# Side-chain substitutions in a minibinder against UPF0178 protein EBR21_02705

A tryptophan projects from a loop of the bacterial UPF0178 protein EBR21_02705, close to an arginine and beside the edge of a β-sheet. This surface was the site for a 63-residue minibinder. All structures and binding effects described here are model predictions, and experiments might show otherwise.

Target sequence: MRIWLDADGCPNDVRDCVFKASLRTQVPVVLVADRWVRLPAHPHLQMIVVNQGFNAADDYIADNATPDDLVVTDDIPLAHRCVTKNVSTVSRRGVEFDSGNIGERLATRDLMEGLRGAGMVTGGPASYGVLDKKKFAETFDRVLTRLLLKARKKAES

Starting binder sequence: QNNVVPPKGNAFGVSVLEETDDSMTLRVVLNGKEKIIEISRSEFDKLTTAQDVLDLVKKAFAQ

Computed backbone of the complex, before any changes:
């Protein structure tokens, strides 16, 4: 079991939460990037640097994540691919993606991209705040605990 | 041990295992091989691009 984290635009609070959980649980974290990001000393953290290209980091995560793993991402197309592979997937703002909600989120994202292309909407998501940090920590911990219990039961079978 | 994900294609892996006032201990992974290296903190702090890091990793395996 591994935690997959895309480095692009990841808030410090999200990284800190994931890294602390990894120290506590000894669950490996794979940080995937197409550029260098300075790493802290951490016994369970690996950065994988991929060659540059559109979605190279996302493709790497989607291709290598398994149903035993947890993916943290705000990228809706990546989340859709992971959910399709039965990979537990959580947004950086504490939304757990599943088959029931991912289709609507993808359709909404495609609509918003069309509106931005036509000049009708500008800007990105709201700033990352204290409530986002709290919600992420709560959802991330719940999903991680569920996966750890599942892994323990599987090993005991 | 189980923390190493073998990078695929021309991807490479880096971990920081230990940091002291003067030095950094890294695990580097390239072409399915891993190596533990030590570099100075000042050398580590000079890494700014993915190419800088790749050059460091390649140098480590050339020895």
């Amino acid at each position: 079991m591994r935690i997959w984290l895309d480095a692009d635009g990841c808030p410090n609070d999200v990284r800190d939460c994931v890294f602390k959980a990894s120290l506590r649980t000894q669950v490996p974290v794979v940080l995937v990037a197409d550029r260098w990001v300075r790493l802290p000393a951490h016994p369970h953290l690996q950065m994988i640097v991929v060659n540059q290209g559109f979605n190279a980091a996302d493709d790497y995560i989607a291709d290598n994540a398994t149903p035993d793993d947890l993916v943290v991402t705000d990228d809706i197309p990546l989340a859709h691919r992971c959910v399709t592979k039965n990979v537990s997937t959580v947004s950086r703002r504490g939304v757990e993606f599943d088959s029931g909600n991912i289709g609507e989120r993808l359709a909404t994202r495609d609509l918003m991209e069309g509106l931005r292309g036509a000049g009708m909407v500008t800007g990105g998501p709201a700033s990352y705040g204290v409530l986002d940090k709290k919600k992420f920590a709560e959802t991330f911990d719940r999903v991680l605990t569920r996966l750890l219990l599942k892994a323990r039961k599987k090993a005991e079978s | 041990q189980n923390n190493v994900v073998p990078p695929k294609g021309n991807a490479f892996g880096v971990s920081v295992l230990e940091e002291t006032d003067d030095s950094m201990t890294l695990r580097v992974v390239l072409n399915g091989k891993e190596k533990i290296i030590e570099i100075s903190r000042s050398e580590f702090d000079k890494l700014t691009t993915a190419q800088d890091v790749l050059d460091l990793v390649k140098k480590a395996f050339a020895q």

Initially, the binder's first strand paired with the target's backbone at M47 and V49. Binder F44, L47 and V53 gathered around the tryptophan, target W36, while the N-terminal loop lay across target R2, V30 and I48. Each step modified the incumbent, the best design up to that point.

## T48->V

Given T48->V, the variant was expected to equal the starting design in binding. Both threonine and the similarly shaped valine only grazed target W36 from this binder loop, suggesting that the hydroxyl contributed little. The substitution was not retained.

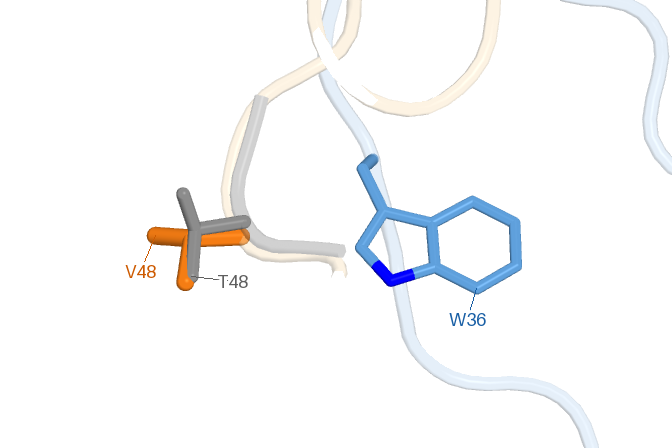
Binder T48->V beside target W36, with the old side chain in gray, the new one in orange and the target in blue. In every panel, a dashed line is a polar contact in that particular model; a bond that most other predictions lack is treated as absent in the text.

## R41->K

For R41->K, computed binding was unaltered. Binder R41, in the first helix, had sat near the like charge of target R38, whereas lysine made no persistent contact. Any relief of repulsion was apparently too small to matter, and arginine stayed.

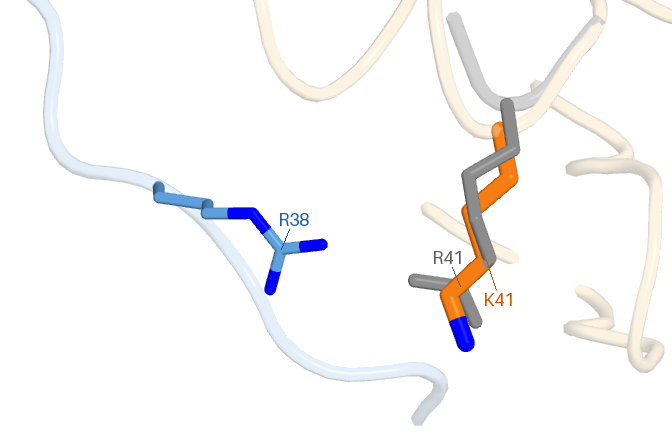
Binder R41->K near target R38.

## D45->N

With D45->N, predicted binding held steady. The salt bridge from the binder's first helix to target R38 became a hydrogen bond, so a neutral polar partner seemed to serve as well as a charged one. The incumbent was unchanged.

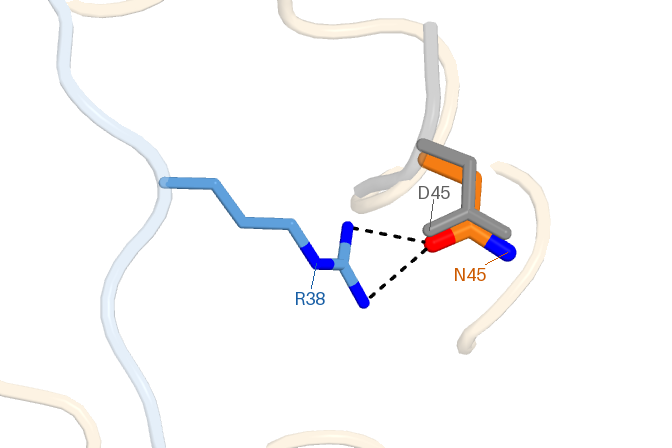
Binder D45->N and target R38.

## V14->A

V14->A was classed as enhancing predicted affinity. This binder strand position kept its backbone hydrogen bond to target M47 and now rested against target W36. Binder V4 also settled onto target R2, W4 and V30, largely replacing V5. The smaller side chain may have allowed a closer fit in this background, and the variant became the incumbent.

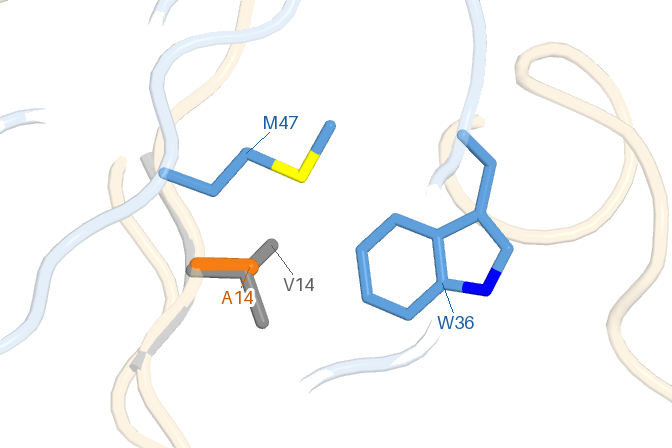
Binder V14->A with target W36 and M47.

## V16->I

The V16->I variant was expected to fall short of the incumbent and was discarded. Like valine, isoleucine lay against target L39, P40 and A41 and bonded to the backbone of target H42. These unchanged contacts did not explain the loss.

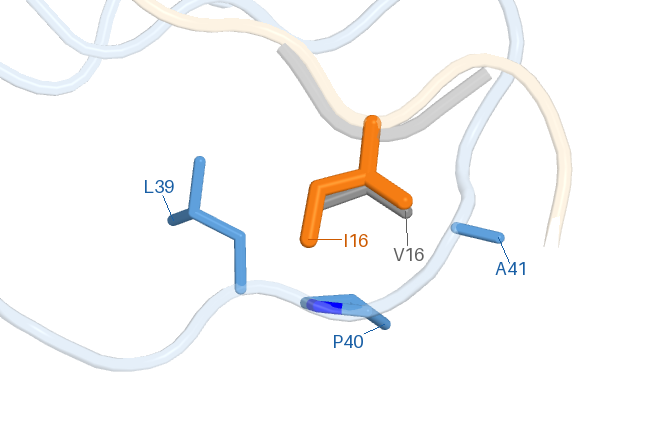
Binder V16->I against target L39, P40 and A41.

## A11->N

A11->N gave much weaker computed binding, and the binder could no longer be placed reliably. Its A11 had nestled against target V50, where the larger, polar asparagine probably lacked both room and hydrogen-bonding partners. Alanine was kept.

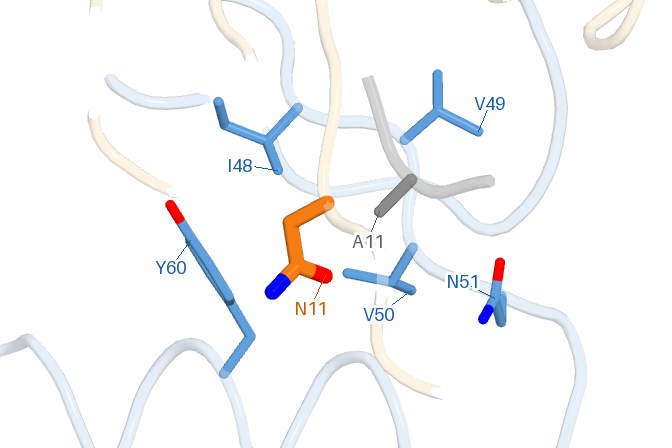
Binder A11->N among target I48, V49, V50, N51 and Y60.

## V4->Y + V5->I + E19->D + F44->Q

Under V4->Y + V5->I + E19->D + F44->Q, predicted binding deteriorated sharply, and the binder shifted. Its Y4 left the patch around target R2, W4, V30 and I48 for Q46, with I5 only partly filling in. Binder D19 and Q44 made polar contacts with target R38, but position 44 no longer covered target W36. Lost hydrophobic packing plausibly outweighed these gains, and the set was rejected.

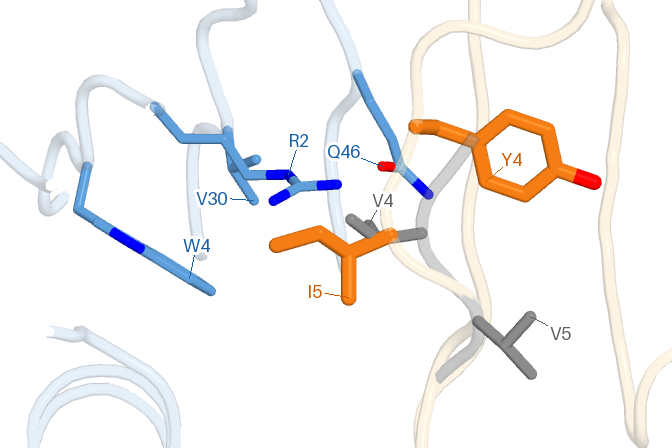
Binder V4->Y + V5->I near target R2, W4, V30 and Q46, with the old binder laid onto the new pose.

## A14->V + V16->I + R41->Q

A14->V + V16->I + R41->Q was classed as strongly reducing predicted affinity and was dropped. Binder V14 kept alanine's contacts, I16 lost target P40, and Q41 only brushed target R38. Farther away, binder V4 lost its hold on target R2, W4 and V30, which may have mattered more than these modest local changes.

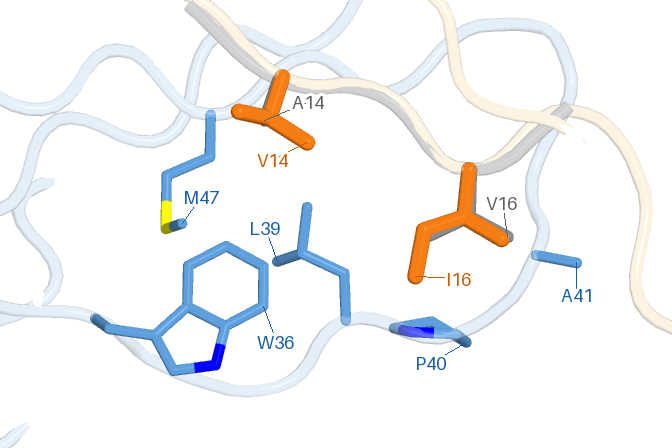
Binder V16->I + A14->V with target W36, L39, P40, A41 and M47.

## V4->P + A14->V + V16->I

Given V4->P + A14->V + V16->I, binding was expected to fall below that of the incumbent, which remained in place. Proline scarcely reached the target, and although binder V5 took over target R2 and W4, the loop lost contacts with target I48 and Y60. Binder I16 again lost target P40, so the decline could not be assigned to proline alone.

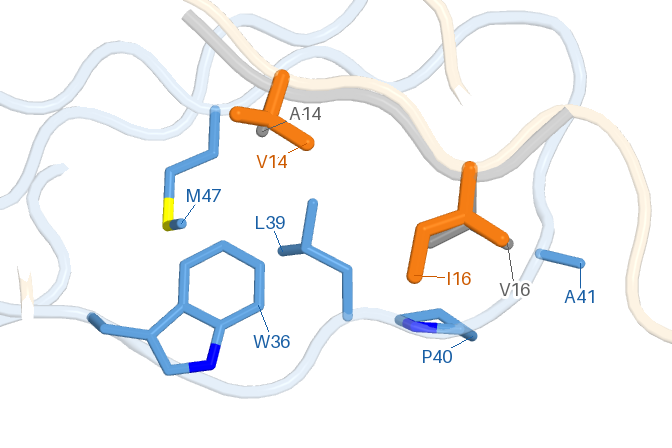
Binder V16->I + A14->V beside target W36, L39, P40, A41 and M47.

## S15->T

Computed binding was essentially the same after S15->T. Threonine preserved serine's hydrogen bond to the backbone of target L45 and, along with binder L17, added contact with target P43. The extra methyl group was tolerated without evident benefit, and the substitution was not adopted here.

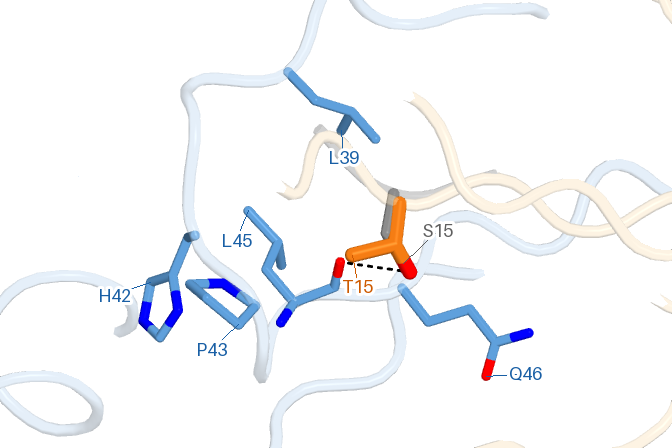
Binder S15->T near target H42, P43, L45 and Q46.

## N2->P + S15->T + V16->I + V29->A

With N2->P + S15->T + V16->I + V29->A, predicted binding improved, giving a new incumbent. Binder P2 kept the backbone bond to target R2, T15 and L17 met target P43, and I16 retained target A41 and H42 but lost L39 and P40. Binder A29, like the valine before it, had no lasting target contact. Binder N10 gained a backbone bond to target N51, and binder E19 replaced D45 in the salt bridge to target R38.

Separately, S15->T had been neutral and V16->I unfavorable. The gain might therefore have come from proline stiffening the loop, from an indirect effect of A29, or from the combination.

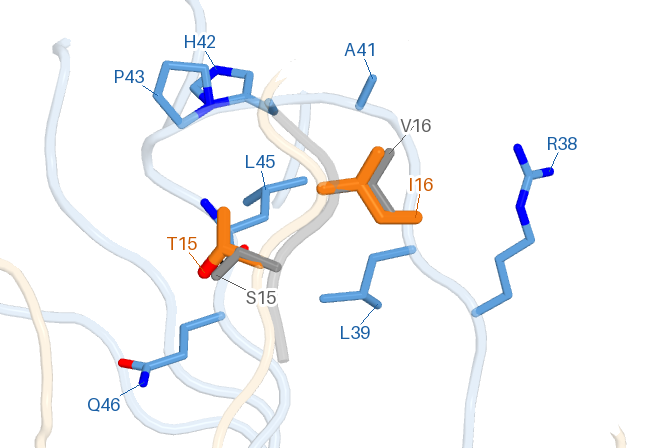
Binder V16->I + S15->T along target R38, L39, A41, H42, P43 and L45.

## P2->Y + E19->Q + R27->W + R41->D

P2->Y + E19->Q + R27->W + R41->D was classed as severely reducing predicted affinity, with no dependable binding geometry, and was set aside. It removed the charge that binder E19 offered target R38 and the side chain through which binder R27 bonded to the backbone of target P43. Two bulky aromatics arrived as well, leaving several possible causes.

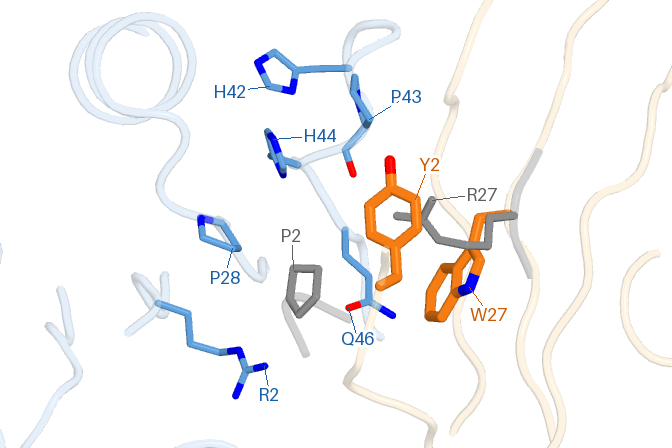
Binder P2->Y + R27->W near target R2, P28, P43 and H44, with the variant laid onto the earlier design's pose.

## P6->D + I16->N + M24->T

The P6->D + I16->N + M24->T variant was expected to bind far less well than the incumbent and was discarded. Its placement was uncertain. Binder P6 had covered target I48 and binder I16 had covered target A41, whereas M24 only skimmed target R38. Polar groups were probably poor replacements at the nonpolar contacts.

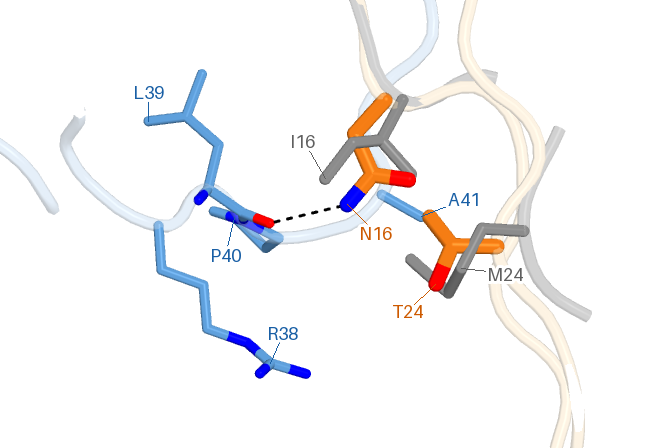
Binder I16->N + M24->T near target R38, L39, P40 and A41.

## A14->V

For A14->V alone, computed binding was about level with the incumbent, so alanine stayed. Either residue touched target W36 and bonded to the backbone of target M47. Alanine's earlier advantage thus appeared to depend on the surrounding binder sequence.

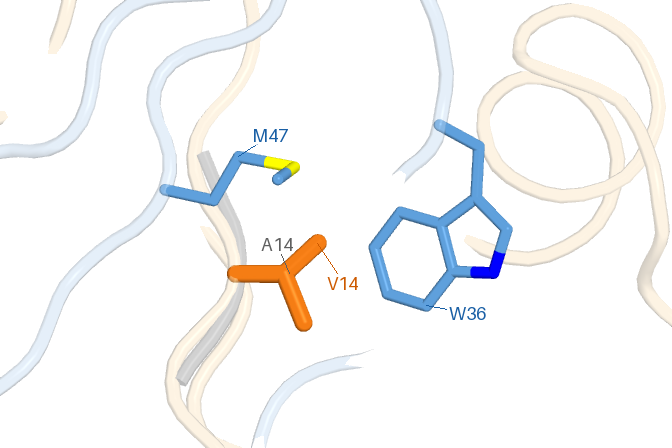
Binder A14->V against target W36 and M47.

## A11->F + F12->R + L47->I

Predicted binding deteriorated greatly with A11->F + F12->R + L47->I, which yielded no trustworthy complex and was rejected. Phenylalanine may have crowded the space that binder A11 occupied against target V50 and Y60, while arginine put a charge where binder F12 had covered target V49. Binder L47 had no stable target contact to lose by this stage.

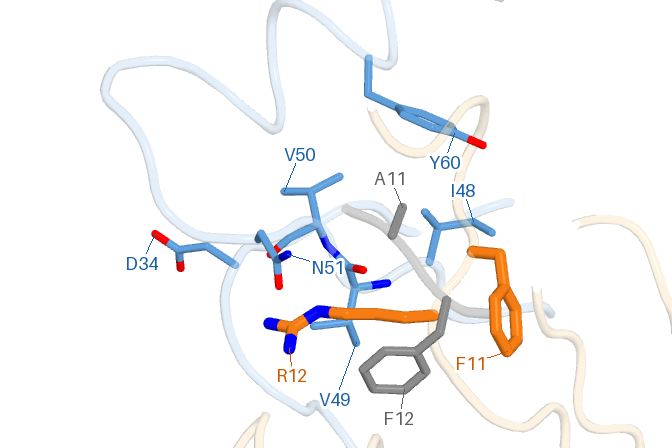
Binder F12->R + A11->F near target V49, V50 and Y60, with the variant laid onto the earlier design's pose.

## P2->V + N10->S + G13->F

P2->V + N10->S + G13->F was classed as greatly lowering predicted affinity, with no well-defined arrangement, and was not kept. Binder P2 and N10 had bonded through their backbones to target R2 and N51. Binder G13 lay lightly against target Q46, M47 and I48, where a ring might have forced the paired strands apart, although that substitution was not tested alone.

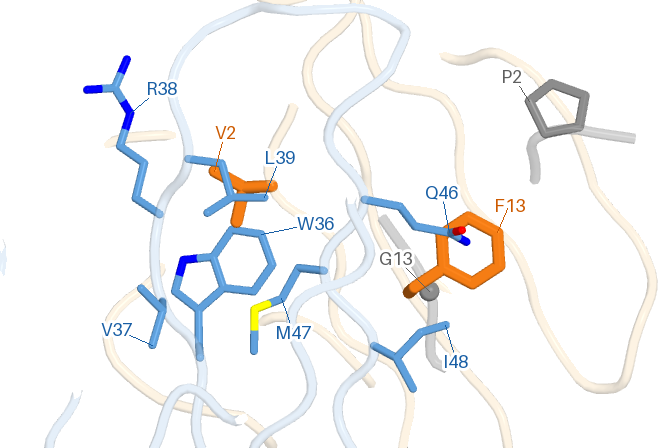
Binder P2->V + G13->F with target W36, Q46, M47 and I48, the variant laid onto the earlier design's pose.

## V4->E + A11->Y + F12->L + F44->Q

Given V4->E + A11->Y + F12->L + F44->Q, the variant was expected to fall far short of the incumbent and was dropped. No credible docking emerged. Glutamate brought charge to the largely hydrophobic patch around target W4, V30 and I48, and tyrosine added bulk beside target V50. The binder also lost the rings that had covered target V49 and W36, and any of these changes could have contributed.

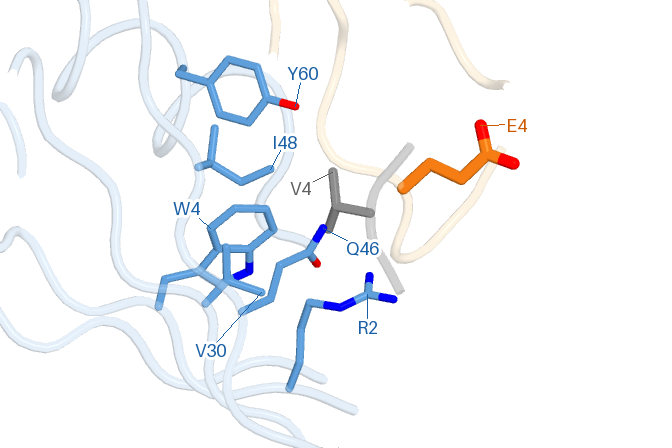
Binder V4->E among target R2, W4, V30, Q46, I48 and Y60, with the variant laid onto the earlier design's pose.

## V4->Q + N10->I + F12->W + A50->L

V4->Q + N10->I + F12->W + A50->L gave much weaker computed binding in a displaced pose and was rejected. Binder Q4 disengaged, I10 lost the backbone bond to target N51, and A14 lost its pairing with target M47. Binder W12 and L50 both reached target W36, the latter leaving target R35. More contact with the tryptophan evidently did not compensate for a loosened loop and strand.

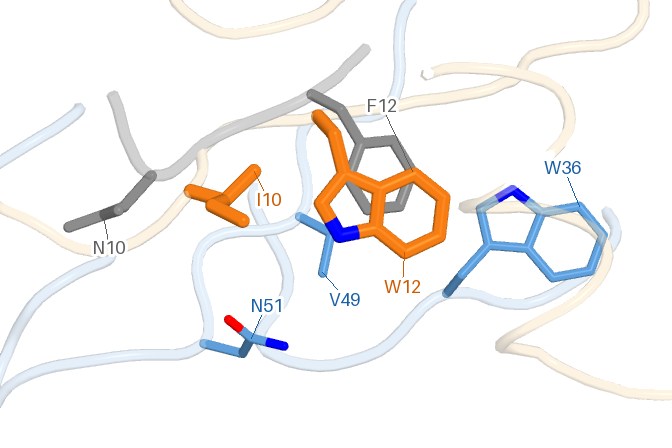
Binder F12->W + N10->I with target W36, V49 and N51.

## A14->V + R41->Q + V53->F

With A14->V + R41->Q + V53->F, predicted binding improved, and all three substitutions were carried forward. Binder F53, in the second helix, placed an aromatic ring against target W36, while binder F44 lost that contact. Glutamine removed the like charge near target R38, and binder V14 kept alanine's contacts. Since A14->V alone had been neutral, aromatic packing or reduced repulsion plausibly supplied the gain, but neither was isolated.

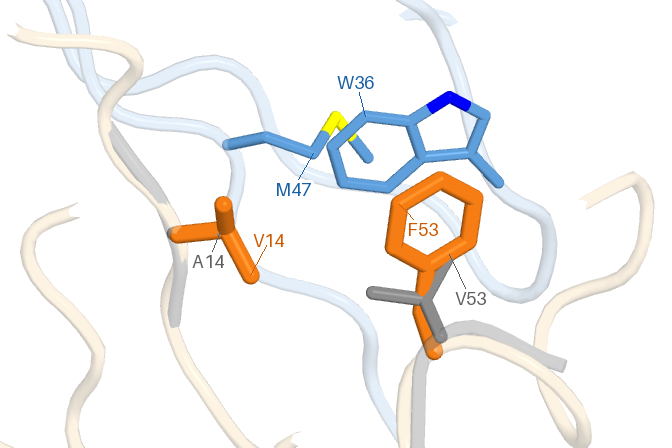
Binder A14->V + V53->F with target W36 and M47.

## The resulting design

This variant was the best overall, with a confidently modelled interface and far better predicted binding than the start. It carried N2->P + S15->T + V16->I + V29->A + R41->Q + V53->F, position 14 having returned to valine. Notably, V14, I16 and Q41 had fared very poorly together in an earlier background.

Final binder sequence: QPNVVPPKGNAFGVTILEETDDSMTLRVALNGKEKIIEISQSEFDKLTTAQDFLDLVKKAFAQ

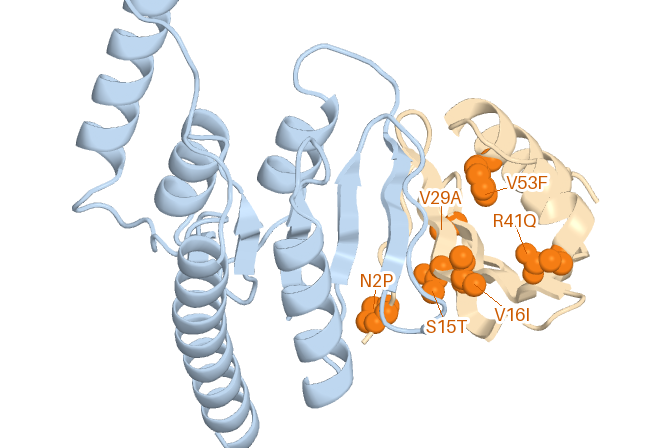
The final complex, with the target in pale blue, the binder in pale orange and side chains that differ from the start as orange spheres.

## What the predictions favor at this site

The predictions favored a binder strand whose backbone, at positions 10, 12, 14 and 16, paired with target N51, V49, M47 and H42. Along it, the preferred side chains were alanine at 11 against target V50 and Y60, phenylalanine at 12 over target V49, glycine at 13, and alanine or valine at 14. Serine or threonine suited position 15, bonding to target L45, and valine or isoleucine suited 16, depending on background.

On one flank, binder V4 and P6 supplied compact nonpolar cover for the patch around target W4, V30 and I48. On the other, the best design offered target W36 an aromatic at binder position 53, and surrounded target R38 with binder E19, F44 and a neutral residue at 41.

The predictions argued against enlarging binder positions 11 or 13, replacing V4, or putting polar side chains at 6, 12, 16 or 44. Only the warning at position 11 rested on a single substitution; the others were inferred from combinations.